# Fitting a minibinder to a ComF family protein

The site on this ComF family protein, from the Patescibacteria group, posed a problem of mixed chemistry. Aromatic rings lay among charged side chains and loop backbone, so a binder had to cover greasy surface without stranding polar groups away from water.

Target sequence: MESRFGHLAIEALFPRFCVSCKREGFLMCQTCLDHWTPVSVPAFCAFCGVMGSTWTCGKCRKDVYLDGLTPFISYGNPLFRELLFSWKYDGDQSVQEIFLRSLRRALPSFSLPTSVSCVTYVPLHSSRERFRGFDQALQIAQWAGELFDLPIQTLVYRAQRTVPRARTKQEERRVGEMDDVFKLIDGVSIPEYILLCDDVFTSGSTMDAVARVLKKHGAKTVWGFVLAKGG

Starting minibinder, 89 residues: MKLSEEEKKELLKELSEFYQEHVDKAFGKKKEEGANENYMMNAILAYRNAKYKGNEDLAEVLKELMRKVYKERDFDPEFKEYAEDVLKE

The predicted pose of the binder on its target:
């Protein structure tokens, strides 16, 4: 209980060091934050990667409902992933200011359909929200509402946990396996042109399951907005 | 600081217990969702700080702790990929 090493465990957590320049005292110092310009993600179909457009390509559109995706940064960026997981799992709320300032700086470079008139988000399961005390997808939707001057509306809820069978990464998140996971909120009117937010897009099965519910109930365009695109 | 191999084993045990107590306070003793990721994230951040401070023996022990936790526990797939990449550094 009284350990000669206990102070080392505490000292390892402090002070914080800037993830970019390693200067003591901050998770990301103001100088690095002022100059951080995340690399643009190329225009490609979010599902298959064919280049040329951020719209879902004609081949993938046969099997999916999400019309396109605007990511902020590549998921493989090591600085981004450390900030993301500090936010999600260490609860470091200072990351919110870092992301919001960076998103504001990138605003002129975002491309999305001008017809979009409402922001929504991929809902958390209620047990997960109580556990962590906040919802990253909702926070990103709040930022998108500010950035694009759009109203925010909760349109769907998660009716059950996603519990996929163990399998290879390519097989894990097939589109369609998330049928009946998401349902409309009782009594909502579904806008025709929707910006759908989440933190990360990988296979896209989660976002596409929400897009499917929205399109079956009147949406014409469902466009994704995420902090990062994997793959 | 230089540590013997026996001192490194003792430190590993003490760090493991320290971070587990921290996780238990935050998440309860039952393995709630996110608890494993929080444990590993604490270890990763501590490892980064030890490296930045030049404390090589502490960094070595913390990396061994990370390997043990990675092997013994389940993680969200996206976090698992991140943790694996940190371990390869």
């Amino acid at each position: 209980m009284e350990s000669r090493f206990g102070h080392l465990a505490i000292e390892a957590l402090f002070p914080r060091f800037c993830v970019s320049c390693k200067r003591e005292g901050f998770l990301m110092c103001q100088t690095c934050l002022d100059h951080w310009t995340p690399v643009s993600v190329p225009a490609f179909c979010a599902f298959c990667g064919v280049m040329g457009s951020t719209w879902t390509c004609g081949k993938c559109r046969k099997d999916v409902y999400l019309d396109g995706l605007t990511p902020f940064i590549s998921y493989g960026n090591p600085l981004f992933r450390e900030l993301l997981f500090s936010w999600k799992y260490d609860g470091d709320q200072s990351v919110q200011e870092i992301f919001l300032r960076s998103l504001r700086r990138a605003l002129p470079s975002f491309s999305l359909p001008t017809s979009v008139s409402c922001v929504t988000y991929v809902p958390l399961h209620s047990s997960r929200e109580r556990f962590r005390g906040f919802d990253q997808a909702l926070q990103i939707a709040q930022w998108a509402g500010e950035l694009f001057d759009l109203p925010i509306q909760t349109l769907v809820y998660r009716a059950q946990r996603t519990v996929p069978r163990a399998r290879t990464k390519q097989e894990e998140r097939r589109v369609g396996e998330m049928d009946d996971v998401f349902k409309l909120i009782d009594g909502v009117s579904i806008p025709e042109y929707i910006l759908l937010c989440d933190d990360v897009f990988t296979s896209g099965s989660t976002m596409d399951a929400v897009a499917r519910v929205l399109k079956k109930h009147g949406a014409k365009t469902v466009w994704g907005f995420v902090l990062a695109k994997g793959g | 600081m230089k540590l013997s191999e026996e001192e490194k084993k003792e430190l590993l045990k003490e760090l493991s217990e320290f971070y587990q107590e921290h996780v238990d306070k935050a998440f309860g003793k039952k393995k709630e969702e996110g608890a494993n990721e929080n444990y590993m994230m604490n270890a990763i951040l501590a490892y980064r700080n030890a490296k930045y401070k030049g404390n090589e023996d502490l960094a070595e022990v913390l990396k061994e702790l990370m390997r043990k936790v990675y092997k013994e526990r389940d993680f969200d797939p996206e976090f698992k990929e991140y943790a694996e990449d940190v371990l390869k550094e």

All structures and binding effects here were computed, and none was measured. Residues belong to the binder unless marked as the target's.

## Step 1: Y52N

Y52N came out ahead in the prediction and became the running best. The helix 2 tyrosine had rested against target F17 and K22; asparagine kept only the phenylalanine contact. Elsewhere, E7 stopped packing against target R4. These losses did not explain the gain, though the large ring was evidently dispensable.

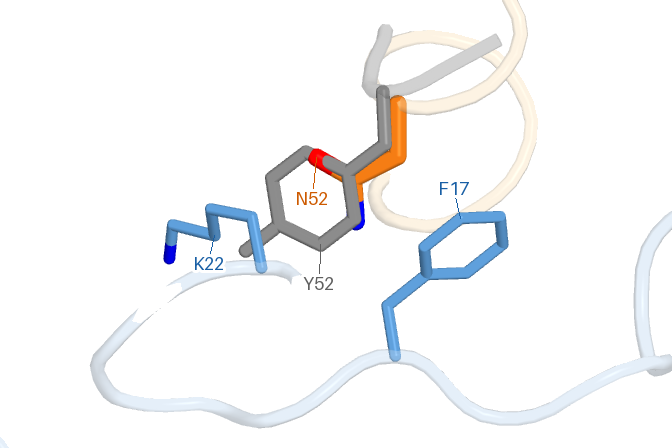
Y52N beside target F17 and K22, with the old side chain gray, the new one orange and target residues blue. Dashes in these pictures mark polar contacts in a single prediction; the description keeps to bonds found in a majority of the models.

## Step 2: E37H

E37H was disfavored by the calculation and dropped. Both side chains leaned on target Y89 from helix 2, and D76 even gained a hydrogen bond to that tyrosine. The contacts offered no clear cause for the setback.

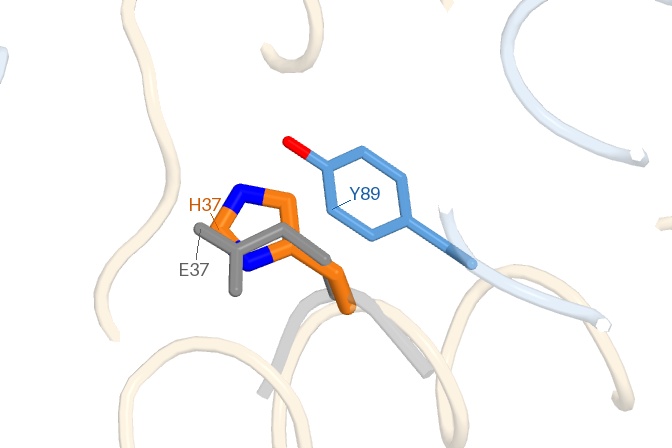
E37H next to target Y89.

## Step 3: E7W + A46F + F79W

E7W + A46F + F79W ranked far worse and was discarded. Previously, E7 in helix 1 had formed a salt bridge with target R4, A46 in helix 2 had met target A12, and F79 in helix 4 had lain against target F85 and Y89. Afterward, the binder could not be placed reliably. Added bulk may have spoiled the fit, but no single change could be blamed.

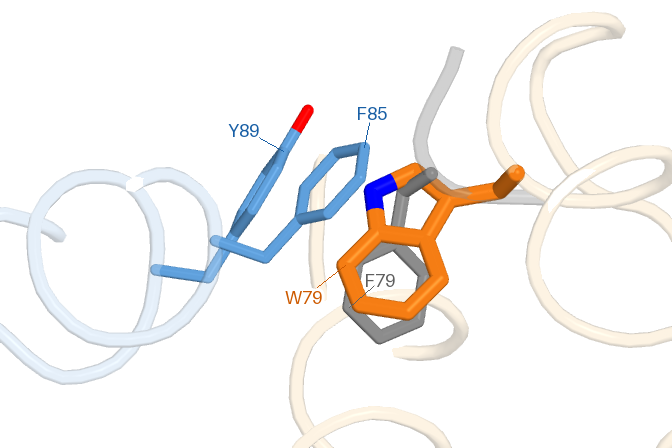
F79W with target F85 and Y89.

## Step 4: N42H + K53Y

N42H + K53Y, both in helix 2, scored below the running best. H42 made a hydrogen bond to target D90, which the asparagine had only grazed. However, K53 had bonded to the backbone of target E11 and F14 and touched target F17, whereas tyrosine merely rested on target P15. Y19 also lost its bond to the backbone of target A9. Those losses may have outweighed the new bond, and neither change was kept.

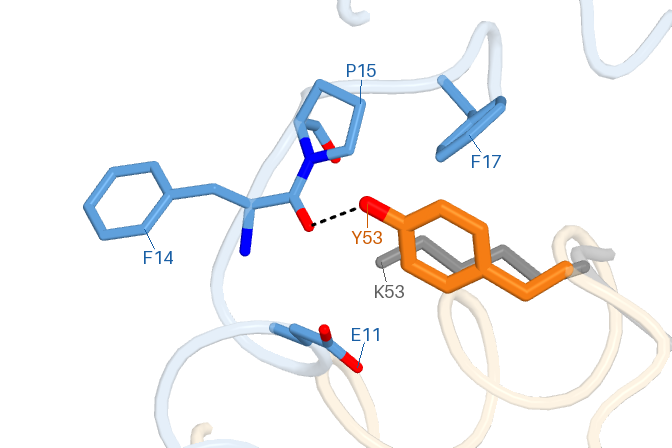
K53Y among target E11, F14, P15 and F17.

## Step 5: E33R + F79Y

E33R + F79Y was predicted to bind worse and was set aside. Loop residue E33 had brushed target R128; arginine pressed against it, bringing like charges together. Y79 retained the packing on target F85 and Y89, while Y82 gained a hydrogen bond to target E82 and E78 lost one to target T202. Repulsion was a plausible cost, although the added hydroxyl could also have contributed.

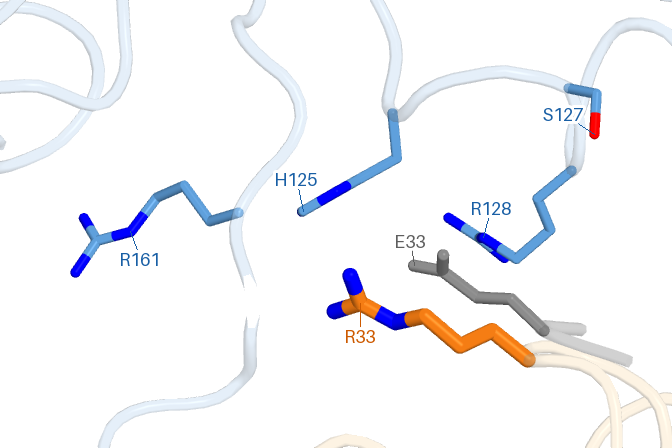
E33R near target H125, S127, R128 and R161.

## Step 6: E10K + E32G

With E10K + E32G, the design came out behind in the prediction, so the running best stood. Position 10 in helix 1 touched target F5 either way, and loop position 32 had no lasting partner before or after. Farther off, N49 exchanged backbone bonds to target L13 and P15 for one to target E11, and N52 reached target K22. Glycine's flexibility or the altered charge might have acted indirectly, but the cause remained unclear.

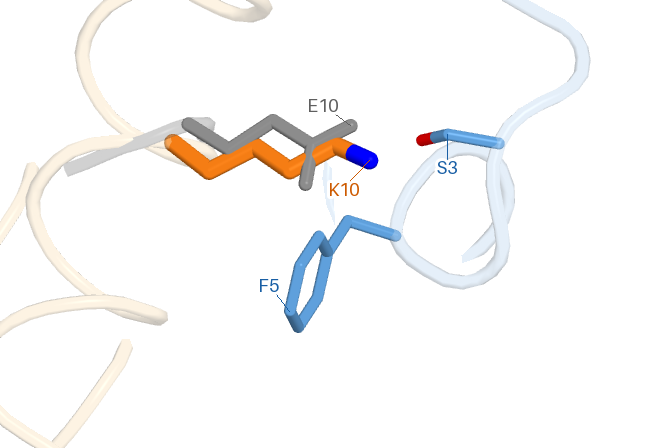
E10K beside target S3 and F5.

## Step 7: F18Y

F18Y ranked about level with the running best and was not adopted. Either ring lay on target A9 and I10 from helix 1, and the hydroxyl found no hydrogen-bond partner on the target. A new contact between E14 and target S3 brought no evident benefit.

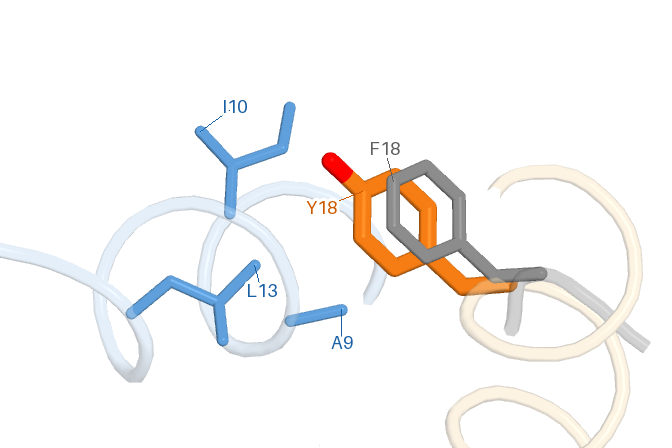
F18Y with target A9, I10 and L13.

## Step 8: N49S

The calculation disfavored N49S, leaving the running best unchanged. From helix 2, asparagine had hydrogen-bonded to the backbone of target A12, L13 and P15. Serine still touched target A12 and F17 but bonded only to the alanine's backbone. In this pose, the shorter side chain probably could not replace the amide's network.

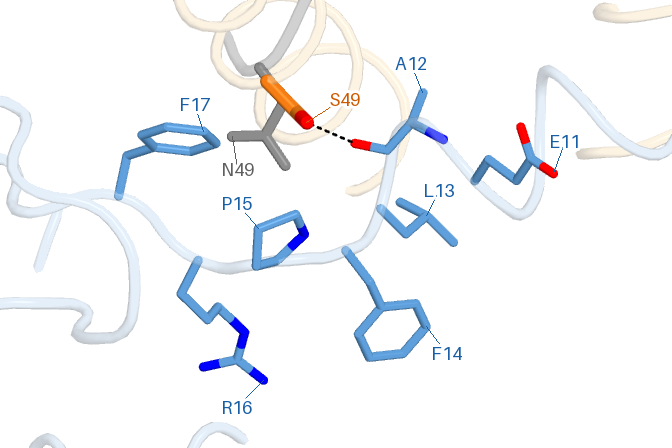
N49S along the target stretch from E11 to F17.

## Step 9: N38F + N49S + K53Q

N38F + N49S + K53Q, all in helix 2, was predicted to bind better and became the running best. Position 38 gave up its bond to the backbone of target Y89, with the phenylalanine only skimming target Y89 and R132. S49 kept just the backbone bond to target P15 and sat against target F14 and F17. Q53 lost lysine's backbone bonds and rested on target P15 and F17.

The binder also shifted. Helix 1 lost contacts with target R4, F5 and A9, while A46, L58 and L62 gathered around target F14. Burying that ring plausibly paid for the lost polar bonds. No single change could take the credit, but a serine disfavored alone had been accommodated with different neighbors and a different pose.

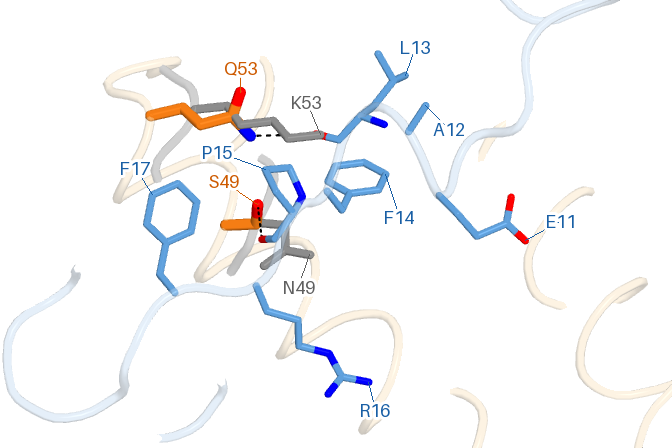
N49S + K53Q along target residues E11 to F17.

## Step 10: F18Y + N42Q

F18Y + N42Q scored above the running best, and both changes were carried forward. Y18 kept the packing on target I10 and added a hydrogen bond to target E11. Q42 lost asparagine's bond to target D90, retaining only a glancing contact. Unlike in step 7, the tyrosine had a polar partner, which may explain the gain, though N42Q was not tested separately.

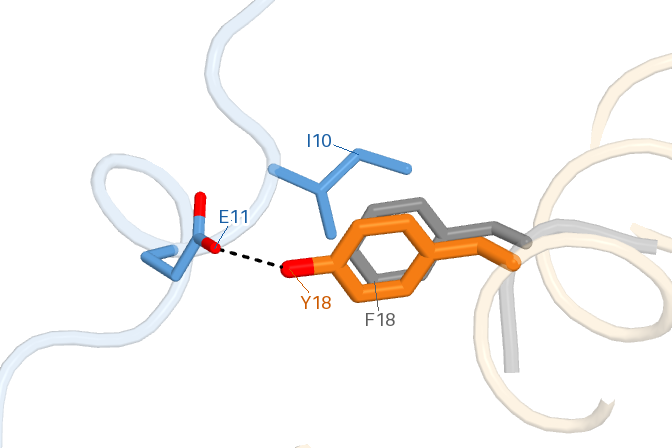
F18Y beside target I10 and E11.

## Step 11: Y19H + E37M

Y19H + E37M ranked worse and was dropped. Y19 in helix 1 had lightly touched target F14, whereas histidine held no stable contact. Methionine, like glutamate, lay against target Y89. Meanwhile, L15 came away from target I10 and L58 from target F14, suggesting looser hydrophobic packing, for which either change could have been responsible.

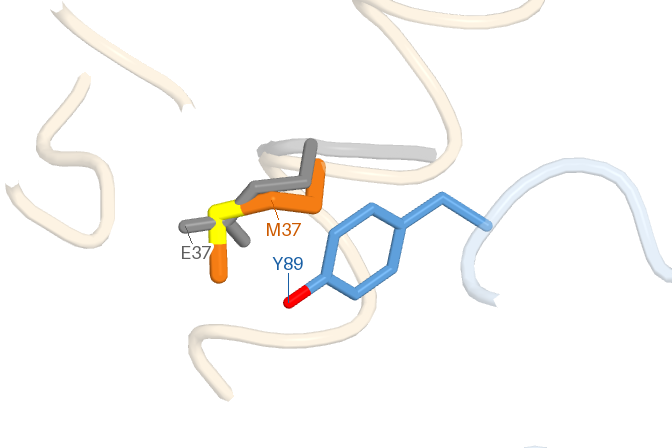
E37M next to target Y89.

## Step 12: F38Y + Y82L

F38Y + Y82L came out far behind in the prediction and was discarded. Either ring at 38 made only faint contact with target Y89. In helix 4, Y82 had spanned target R81, E82 and F85 and hydrogen-bonded to the glutamate; leucine reached only target F85. E78 also lost its packing on target Y75, although E33 gained a salt bridge to target R128. The reduced coverage at 82 seemed the likelier cause.

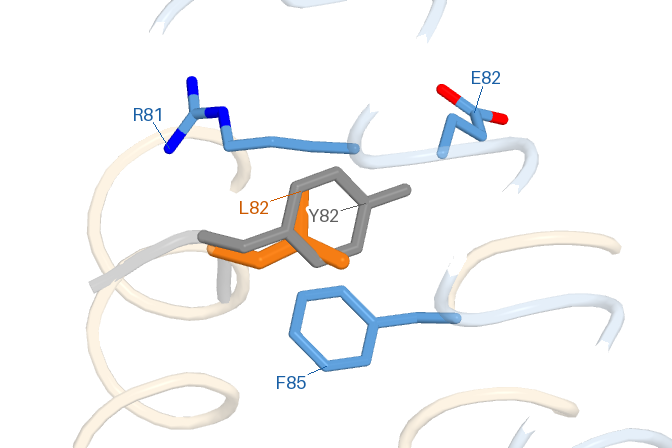
Y82L with target R81, E82 and F85.

## Step 13: E78L + Y82F

The calculation favored E78L + Y82F, which became the running best. In helix 4, L78 surrendered hydrogen bonds to target Y75 and T202 but still packed against both and also reached target V200, a natural partner for leucine. F82 lost the bond to target E82 while still covering target R81, E82 and F85. Read beside step 12, this suggested that the ring mattered more than its hydroxyl, though neither step isolated position 82.

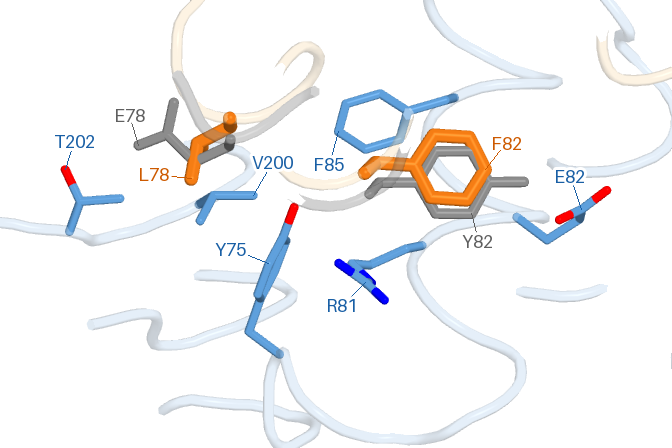
E78L + Y82F among target Y75, R81, E82, F85, V200 and T202.

## Step 14: E32V

E32V left the prediction essentially unchanged and was not kept. Valine settled against target E129, which the loop glutamate had scarcely reached. Neither the closer contact nor the removal of a like charge seemed to count for much there.

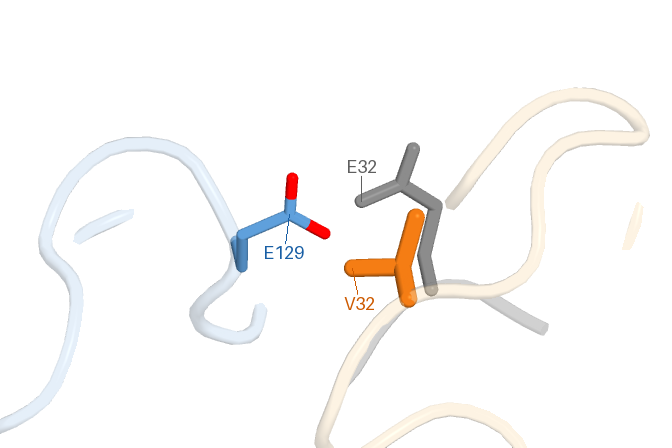
E32V beside target E129.

## Step 15: S16A + E17K + K30G

S16A + E17K + K30G scored about even with the running best, which stayed in place. Positions 16 and 17 in helix 1 and 30 in a loop made no persistent target contact before or after, consistent with the neutral result.

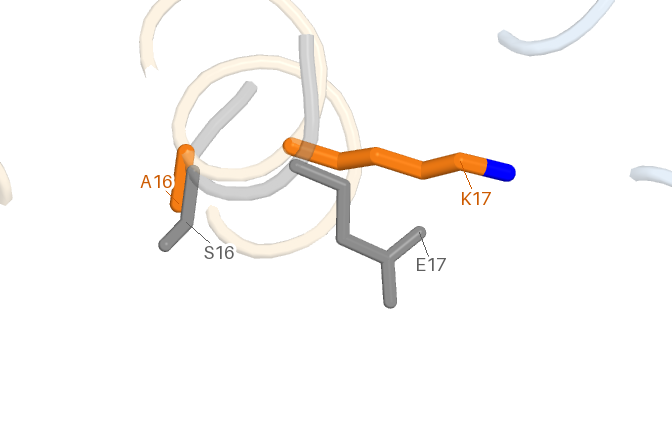
S16A + E17K, with no target residue near enough to draw.

## The final design and what the target wants

The overall best was the design from step 13, carrying F18Y + N38F + N42Q + N49S + Y52N + K53Q + E78L + Y82F. It ranked far better than the start, with a confidently predicted interface.

Final sequence: MKLSEEEKKELLKELSEYYQEHVDKAFGKKKEEGANEFYMMQAILAYRSAKNQGNEDLAEVLKELMRKVYKERDFDPLFKEFAEDVLKE

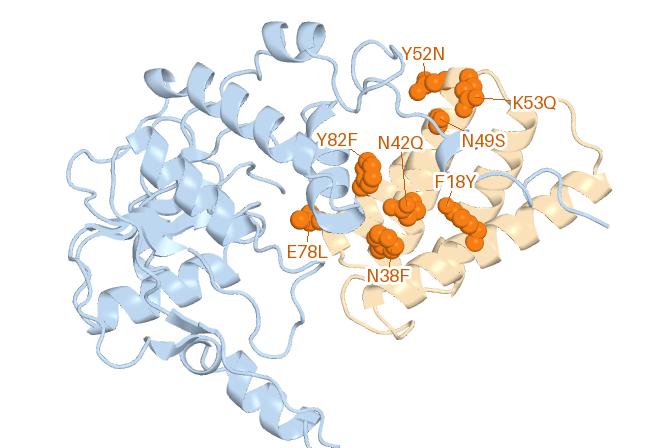
The final complex, with the target pale blue, the binder pale orange and side chains that differ from the start as orange spheres.

The predictions favored nonpolar cover for the target's aromatic rings. L15, A46, L58 and L62 surrounded target F14, while M41 and F79 lay on target F85 and Y89. L11 met target F5, and F27 and F38 met target F131. Helix 4 did best with leucine at 78, by target Y75 and V200, and an aromatic ring at 82.

Around that packing, the favored design placed polar groups where they had partners. Small S49 and neutral Q53 bonded to the backbone of target P15 and L13, respectively, with a compact asparagine at 52 beside target F17. Y18 bonded to target E11 and, in the final model, Q42 to target D90. Salt bridges joined E7, E33, R48 and D85 to target R4, R128, E82 and R81, in that order.

The calculations disfavored histidine at 37, and combinations that enlarged 7, 46 and 79 together, put arginine opposite target R128, or placed methionine at 37, tyrosine at 53 or leucine at 82. Serine at 49 and tyrosine at 18 were favored only alongside other changes and in the shifted pose, so a side chain's predicted value was best judged in its setting.